The target is a polyketide cyclase from Aeromicrobium.

Target sequence: MGQPPLESTTRISATPDEVWAAVSDVKAMPRRSPELVGMWLFGKPKVGRRGINLNRRKGFVWPTFSRVVQWKPPANDNGRGVFRFHVWPTNVDWSYEIEPADGGTRLTERRTALPNPSPSVRWTARLALGGADAHDAELCDGMDRTLAAIKSEIENVAQR

Starting nanobody, numbered sequentially along the chain: QVQLVETGGGLVQPGGSLRLSCAASGFIFNAPLIGWARQVPGKGLEWVSYILLQDIIVYQDSVKGRFTISRDNAKSTVYLQMNSLKPEDTAVYYCATFEDDEETGGFRLSWGQGTQVTVSS

Predicted complex (target, then binder):
Amino acid sequence: MGQPPLESTTRISATPDEVWAAVSDVKAMPRRSPELVGMWLFGKPKVGRRGINLNRRKGFVWPTFSRVVQWKPPANDNGRGVFRFHVWPTNVDWSYEIEPADGGTRLTERRTALPNPSPSVRWTARLALGGADAHDAELCDGMDRTLAAIKSEIENVAQR
Amino acid sequence: QVQLVETGGGLVQPGGSLRLSCAASGFIFNAPLIGWARQVPGKGLEWVSYILLQDIIVYQDSVKGRFTISRDNAKSTVYLQMNSLKPEDTAVYYCATFEDDEETGGFRLSWGQGTQVTVSS
Repeated sequence: MGQPPLESTTRISATPDEVWAAVSDVKAMPRRSPELVGMWLFGKPKVGRRGINLNRRKGFVWPTFSRVVQWKPPANDNGRGVFRFHVWPTNVDWSYEIEPADGGTRLTERRTALPNPSPSVRWTARLALGGADAHDAELCDGMDRTLAAIKSEIENVAQR
Repeated sequence: QVQLVETGGGLVQPGGSLRLSCAASGFIFNAPLIGWARQVPGKGLEWVSYILLQDIIVYQDSVKGRFTISRDNAKSTVYLQMNSLKPEDTAVYYCATFEDDEETGGFRLSWGQGTQVTVSS
């Protein structure tokens, strides 16, 4: 059985479509996430699209690899949206979940560790010492700051 | 599956230089990552330098300015030029690549046997 999910939630004074435009722009994520240096998809986003992330912590820079596993714009589901991707070698899912809420949009960032990684996955995770062994409190703080950055970016543009 | 063979390790004095080579049995031109990791005694494995997406070059902070990664696609070979070597660079150096794993839809790490680099007076 894997670890319980980590999550952070914020309310944004913007439409679900505006929130989706921000969170689905993966190239913008490095300015929002404290330990993310780069994030790229190998083409247009869709389920199955693969990508690469470049991470930095404590003097180390390391790659992780991703595959989009859910891509559900809120325009297609009454304002509810999901962008989810799986990450190697850590064997975790990251997701951004959008719901309409009174006066705006609720955005949730979630990290779900998957159980029973293969021996090669566990061995490979040792190559990414900072990423695989990050303390839950540091992860939650980083997630809160990511959502705060996204919220600030969206709400500053909406007021202009 | 790509097979990787590292050569070029050896014993060298501090301040010296070595050039590591990694011969690949397959075509590595399109690999999303190809590069070098090292097993440092007492510390485990760490990435040293690698090429992402065919043209983004990354170095660990402690080797920037001293190490240079390069490749020759025609020879399916990746190189690591190591200058101004320090005792803390002593490690087994592995060439590594990530490949698509069609069975899982994810990625598979492949690496060679490694080559020993020892920096000592």

Nothing here rests on a binding measurement; every structure and every effect is a prediction.

## Step 1: Positions 53, 58 and 106

We begin with p.Leu53Phe and p.Val58Phe in the binder's CDR2 and p.Gly106Ser in CDR3, together predicted to impair binding. Phe53 keeps the target's Phe42 and Ile52 but loses Trp40, while Phe58 keeps target Leu54 but loses Val61. Ser106 gives up the glycine's faint contacts. The larger rings may fit less well, though no substitution is isolated.

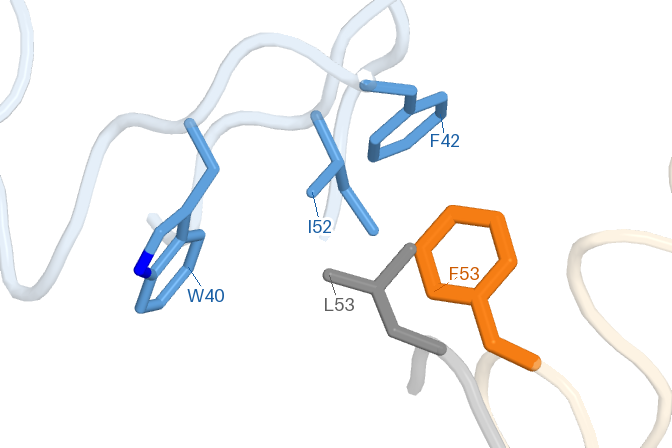
Binder p.Leu53Phe, old side chain in gray and new in orange, with target Trp40, Phe42 and Ile52 in blue. These views use one predicted model apiece and draw its polar contacts as dashes; some don't hold up in repeat predictions, and the text doesn't count them.

## Step 2: Positions 50, 53 and 107

The combination of p.Tyr50Ala, p.Leu53Tyr and p.Phe107Ser is predicted to be severely damaging. No reliable bound arrangement emerges. In the parent, our best design so far, binder Tyr50 lies against target Leu54 and Pro63 and hydrogen-bonds to the Val61 backbone. Binder Phe107 spans target Arg50, Phe65, Ser66 and Trp88. Removing both rings plausibly takes away too much contact surface.

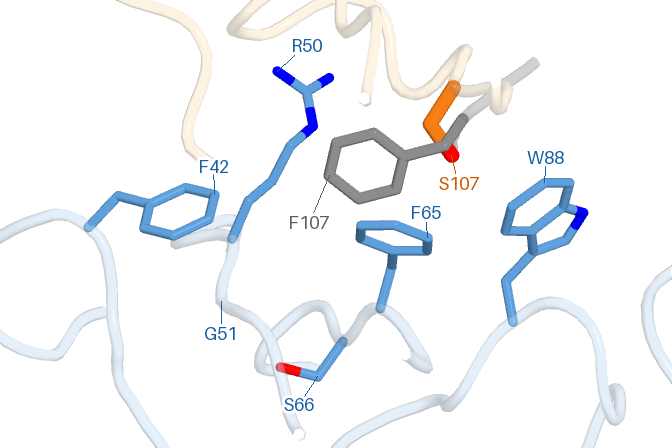
Binder p.Phe107Ser with target Phe42, Arg50, Gly51, Phe65, Ser66 and Trp88.

## Step 3: Position 32

In CDR1, p.Pro32Val is predicted to weaken binding. Valine meets target Phe42 and Phe65 just as proline does, and the binder even gains contacts elsewhere, so the contacts leave this result unexplained.

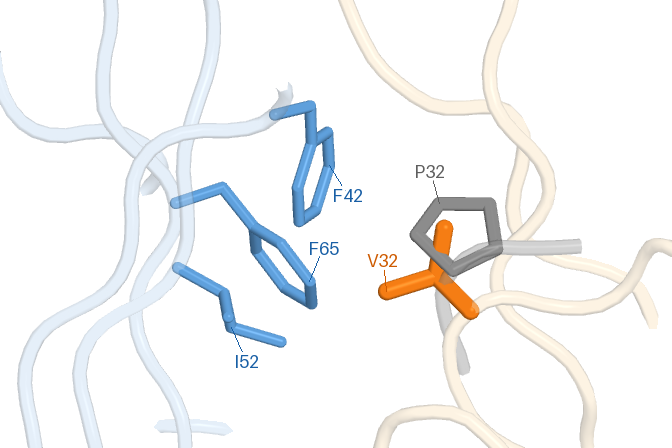
Binder p.Pro32Val with target Phe42, Ile52 and Phe65.

## Step 4: Position 98

Moving to CDR3, p.Phe98Trp is predicted to be neutral. The larger ring keeps target Phe65 and reaches Trp88 and Pro89, while binder Trp111 gains target Leu127. But binder Phe107 loses target Trp88 and binder Trp47 loses target Trp62, so gains and losses may cancel.

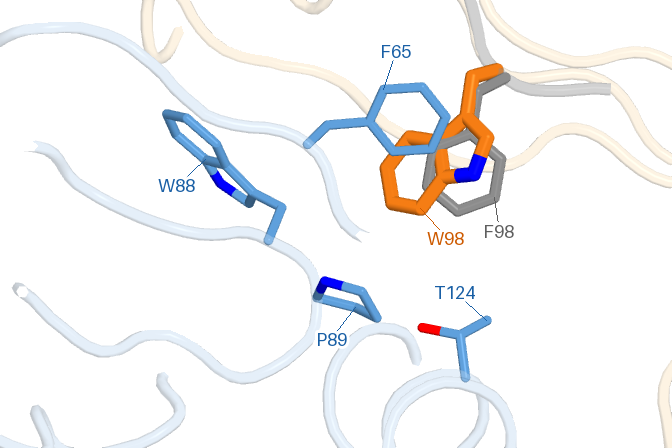
Binder p.Phe98Trp with target Phe65, Trp88, Pro89 and Thr124.

## Step 5: Position 98

The substitution p.Phe98Leu is predicted to be tolerated. Leucine still rests against target Phe65, and binder Trp111 again picks up target Leu127. Apparently this position does not need an aromatic ring.

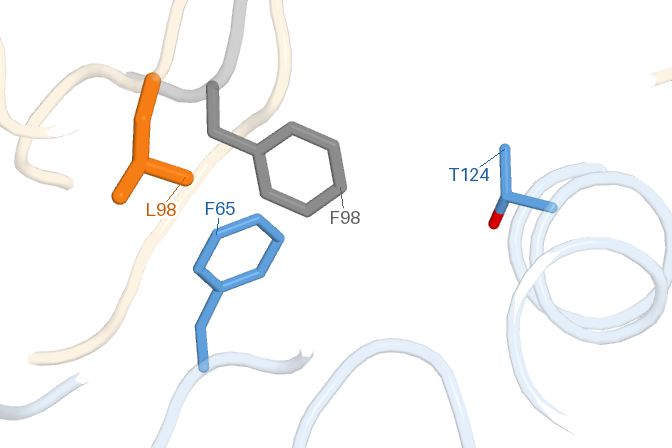
Binder p.Phe98Leu with target Phe65 and Thr124.

## Step 6: Position 53

Back in CDR2, p.Leu53Asp is predicted to be highly deleterious. The complex can no longer be modelled with confidence. The parent's leucine sits among target Trp40, Phe42 and Ile52, a nonpolar patch that probably cannot repay the cost of stripping water from a carboxylate.

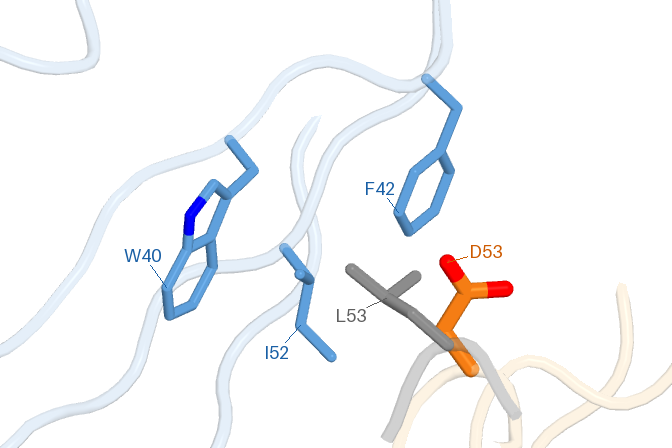
Binder p.Leu53Asp with target Trp40, Phe42 and Ile52.

## Step 7: Position 98

With p.Phe98Val, binding is predicted to improve, and this design becomes the parent. Valine touches both Phe65 and Trp88 of the target. Binder Leu109 now reaches target Trp88 and binder Trp111 reaches target Leu127, although binder Leu53 loses target Trp40.

The Trp111 contact also appears with tryptophan and leucine at position 98, so it is unlikely to be the whole reason. Perhaps the compact valine lets its neighbours settle around target Trp88.

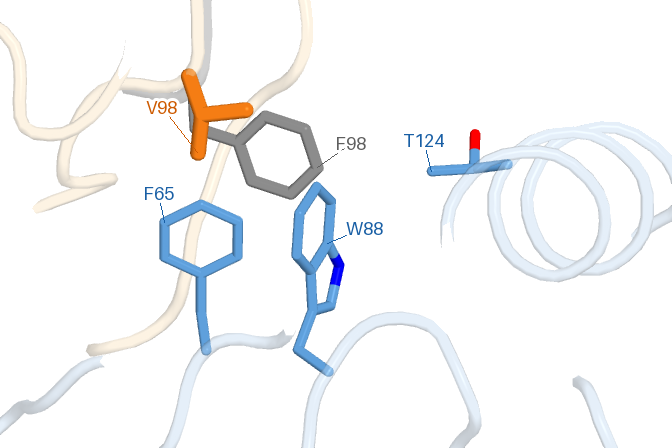
Binder p.Phe98Val with target Phe65, Trp88 and Thr124.

## Step 8: Positions 33, 53 and 101

Together, p.Leu33Gly, p.Leu53Ile and p.Asp101Glu are predicted to weaken binding sharply. Glycine at CDR1 position 33 has no side chain to cover target Pro63 and Phe65. Binder Ile53 loses target Ile52, and binder Glu101 lacks the aspartate's backbone hydrogen bond to target Arg50. Binder Tyr50 also loses its hydrogen bond. With all three loops disturbed, we cannot single out a cause.

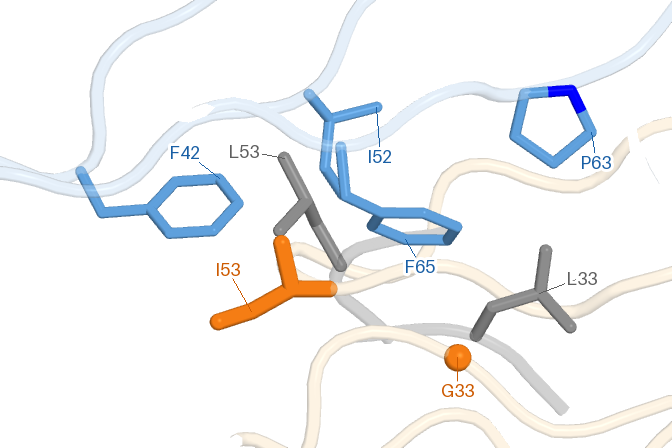
Binder p.Leu53Ile and p.Leu33Gly with target Phe42, Ile52, Pro63 and Phe65.

## Step 9: Position 108

In CDR3, p.Arg108Lys is predicted to leave binding essentially unchanged. Both side chains are positive and only graze target Trp88, as we might expect at the interface's edge. Binder Trp111 loses target Leu127 at no evident cost.

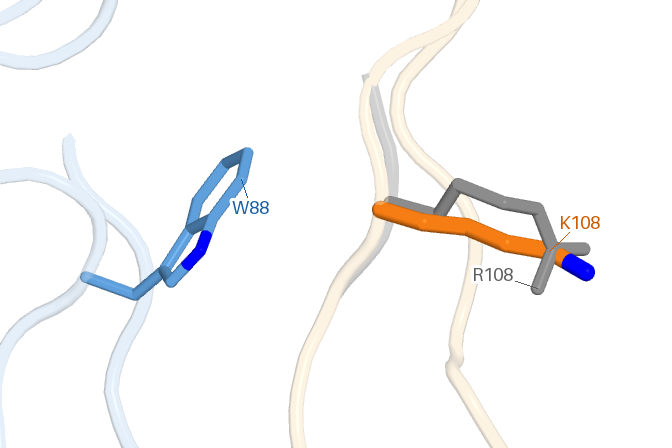
Binder p.Arg108Lys with target Trp88.

## Step 10: Position 105

The substitution p.Gly105Ile is predicted to be deleterious. The parent's glycine uses its backbone to hydrogen-bond with target Arg50 and Arg67; isoleucine loses both bonds and merely brushes Arg67. A branched side chain may prevent the loop shape or close approach that glycine allows.

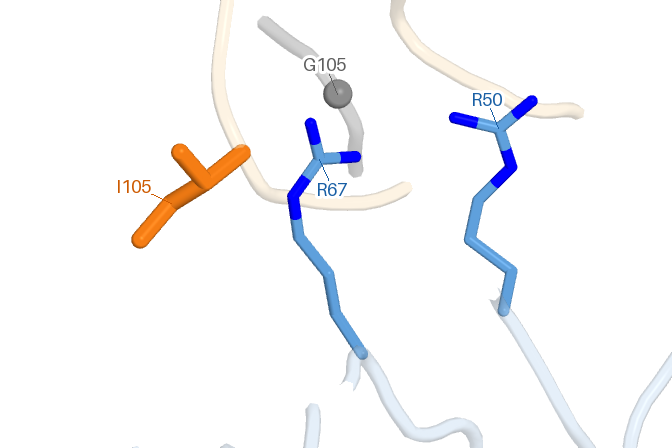
Binder p.Gly105Ile with target Arg50 and Arg67.

## Step 11: Positions 53, 106 and 109

Next come p.Leu53Phe, p.Gly106Leu and p.Leu109Phe, jointly predicted to impair binding greatly. Binder Phe53 loses target Ile52, and binder Leu106 loses the glycine's backbone hydrogen bond to target Arg50. In CDR3, Phe109 adds target Phe65 to the leucine's partners, Trp88 and Thr124. The losses seem to dominate, but the individual effects remain unknown.

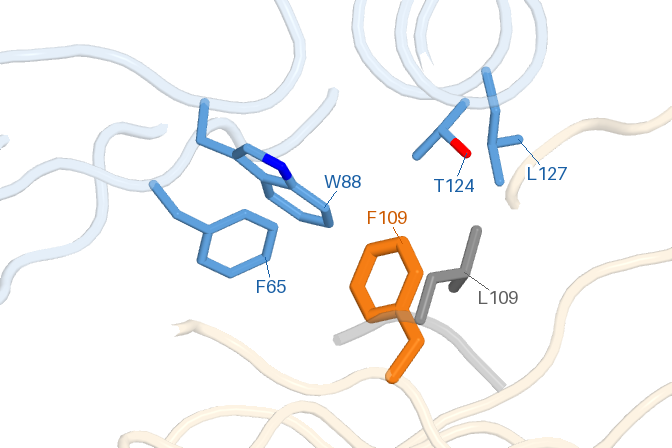
Binder p.Leu109Phe with target Phe65, Trp88, Thr124 and Leu127.

## Step 12: Position 102

The CDR3 substitution p.Glu102Asp is predicted to be beneficial, giving us a new parent. Glutamate hardly reaches target Arg50, whereas aspartate forms a salt bridge with it. The charge is the same, so the shorter side chain probably places it better. Binder Leu53 also regains target Trp40, while binder Gly105 loses its bond to target Arg50 and binder Trp111 loses target Leu127.

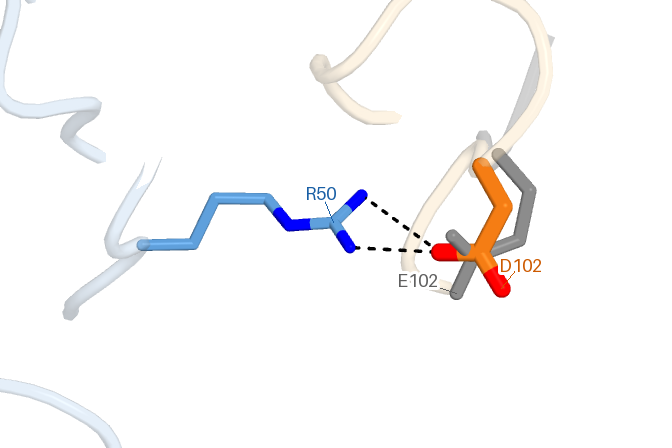
Binder p.Glu102Asp with target Arg50.

## Step 13: Positions 98, 100 and 102

Combining p.Val98Trp, p.Asp100Tyr and p.Asp102Arg is predicted to be very damaging. Binder Trp98 trades target Trp88 for Pro89. Tyr100 still lies against target Arg50, but the salt bridges from binder positions 100 and 102 vanish, as do the backbone bonds from binder Asp101 and Gly106. Replacing two negative charges with a neutral ring and a positive charge probably suits this arginine poorly.

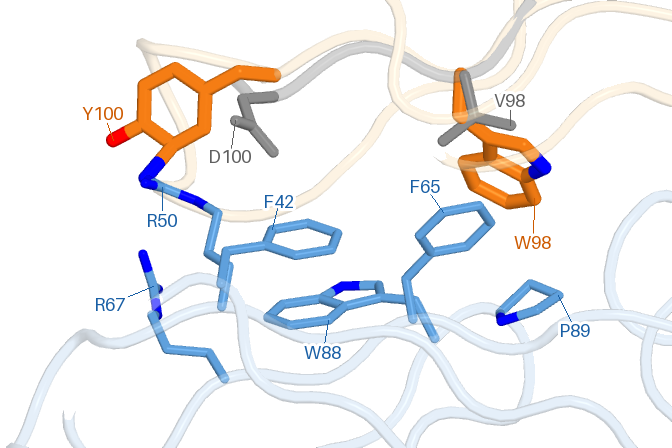
Binder p.Val98Trp and p.Asp100Tyr with target Phe42, Arg50, Phe65, Arg67, Trp88 and Pro89.

## Step 14: Position 107

On its own, p.Phe107Ile is predicted to weaken binding severely. Isoleucine keeps target Phe65 and Trp88 but no longer reaches Arg50 or Ser66. Binder Val98 loses target Trp88, and binder Asp101 loses its bond to target Arg50. Being hydrophobic seems insufficient here: the broad ring appears to bridge the aromatic patch and the arginine.

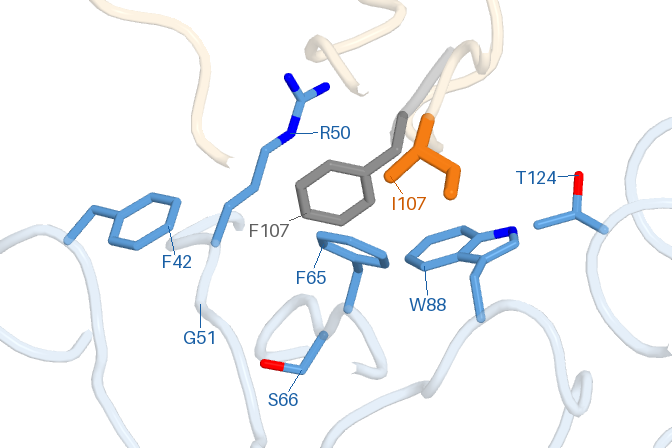
Binder p.Phe107Ile with target Phe42, Arg50, Gly51, Phe65, Ser66, Trp88 and Thr124.

## Step 15: Positions 50, 52 and 53

The CDR2 set p.Tyr50Lys, p.Leu52Ile and p.Leu53Thr is predicted to be strongly deleterious. No dependable complex results. Lysine brings a charge to where tyrosine covers target Leu54 and Pro63, and threonine brings a hydroxyl to the patch around target Phe42. Either could be costly on so nonpolar a surface.

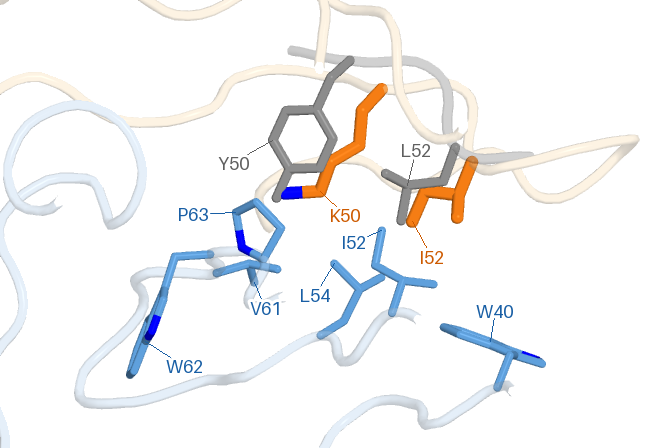
Binder p.Tyr50Lys and p.Leu52Ile with target Trp40, Ile52, Leu54, Val61, Trp62 and Pro63.

## Step 16: Position 52

Taken alone, p.Leu52Ile is predicted to be neutral. The new side chain keeps the target's own Ile52 and adds target Trp40, while binder Trp47 gains a hydrogen bond to the target's Leu127 backbone. Extra contacts evidently need not help. This also points to positions 50 and 53 as the likelier trouble in the previous step.

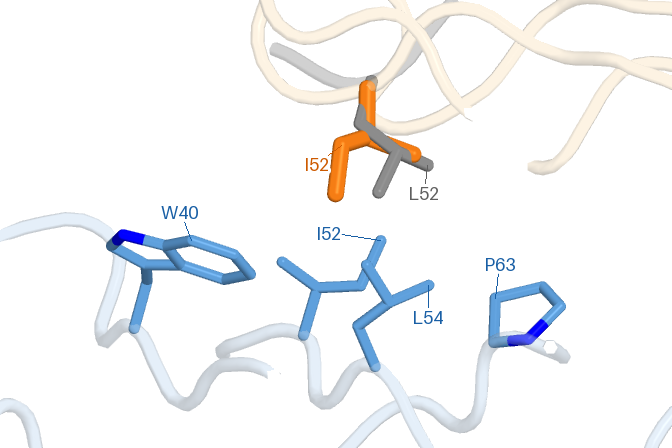
Binder p.Leu52Ile with target Trp40, Ile52, Leu54 and Pro63.

## Step 17: Position 58

By itself, p.Val58Phe is predicted to impair binding substantially. Valine touches target Leu54 and Val61; phenylalanine keeps only Val61. In the nearby binder framework, Gln60 loses target Phe60 and Asp61 loses a salt bridge to target Arg56. The ring may be too bulky, pushing this edge of the interface apart.

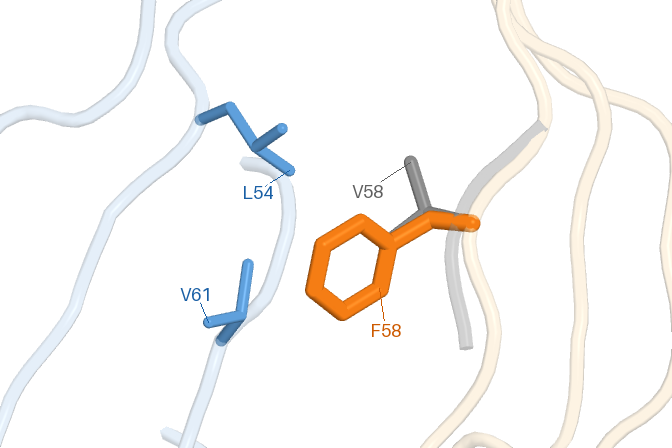
Binder p.Val58Phe with target Leu54 and Val61.

## Step 18: Positions 32, 56 and 109

The trio p.Pro32Val, p.Ile56Leu and p.Leu109Phe is predicted to strengthen binding, and all three are carried forward. Binder Phe109 extends from target Trp88 to Phe65, Pro89 and Thr124. Binder Val32 exchanges target Ile52 for Phe65, while Leu56 in CDR2 only skims target Trp40. Binder Phe107 gains target Phe42, though binder Leu53 and Val98 lose contacts.

The wider aromatic packing is a plausible explanation, but nothing isolates it. Val32 alone and Phe109 in other company both appear earlier in designs predicted to bind less well, so context may matter.

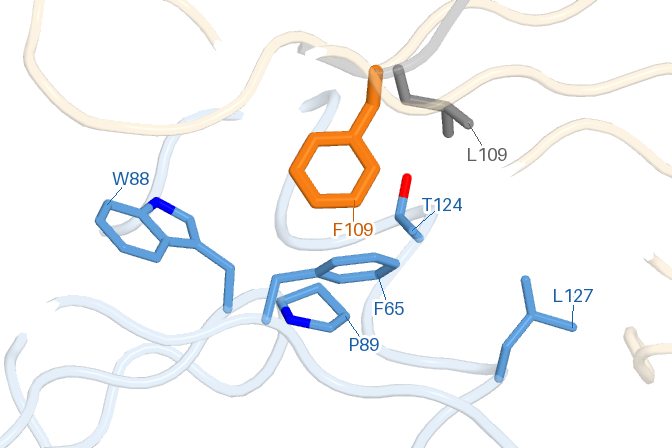
Binder p.Leu109Phe with target Phe65, Trp88, Pro89, Thr124 and Leu127.

## The resulting design

The best design carries p.Pro32Val, p.Ile56Leu, p.Phe98Val, p.Glu102Asp and p.Leu109Phe. It is predicted to bind far better than the starting nanobody, with a confidently modelled interface.

Final sequence: QVQLVETGGGLVQPGGSLRLSCAASGFIFNAVLIGWARQVPGKGLEWVSYILLQDLIVYQDSVKGRFTISRDNAKSTVYLQMNSLKPEDTAVYYCATVEDDDETGGFRFSWGQGTQVTVSS

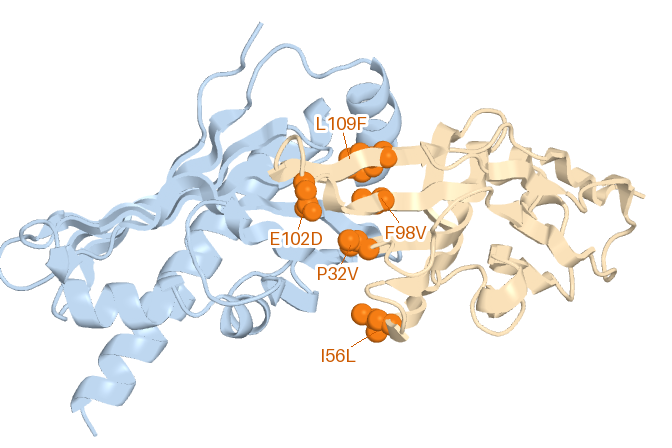
The whole final complex, with the target pale blue, the binder pale orange and side chains that differ from the start as orange spheres.

## What this target wants

The predictions favor broad nonpolar coverage of the target's Phe42, Pro63, Phe65 and Trp88. On the binder, that means an aromatic Phe107 and a compact Val98, supported by Leu33 and, in the final combination, Val32 and Phe109.

In CDR2, they favor keeping Tyr50 with its hydrogen bond, leucine at 53, a small valine at 58, and either leucine or isoleucine at 52. The binder's framework residues Leu45, Trp47 and Trp111, never varied here, cover the target helix bearing Trp123 and Leu127.

Around target Arg50 and Arg67, the predictions favor aspartates at binder positions 100 and 102 for salt bridges to Arg50, with Asp101, Gly105 and Gly106 supplying backbone hydrogen bonds. Positions 100, 101 and 106 change only in combinations, so their case is less certain.

On the binder, they argue against a negative charge at 53, bulk at 58 or 105, loss of the ring at 107, and stripping the acidic residues from beside the target's Arg50.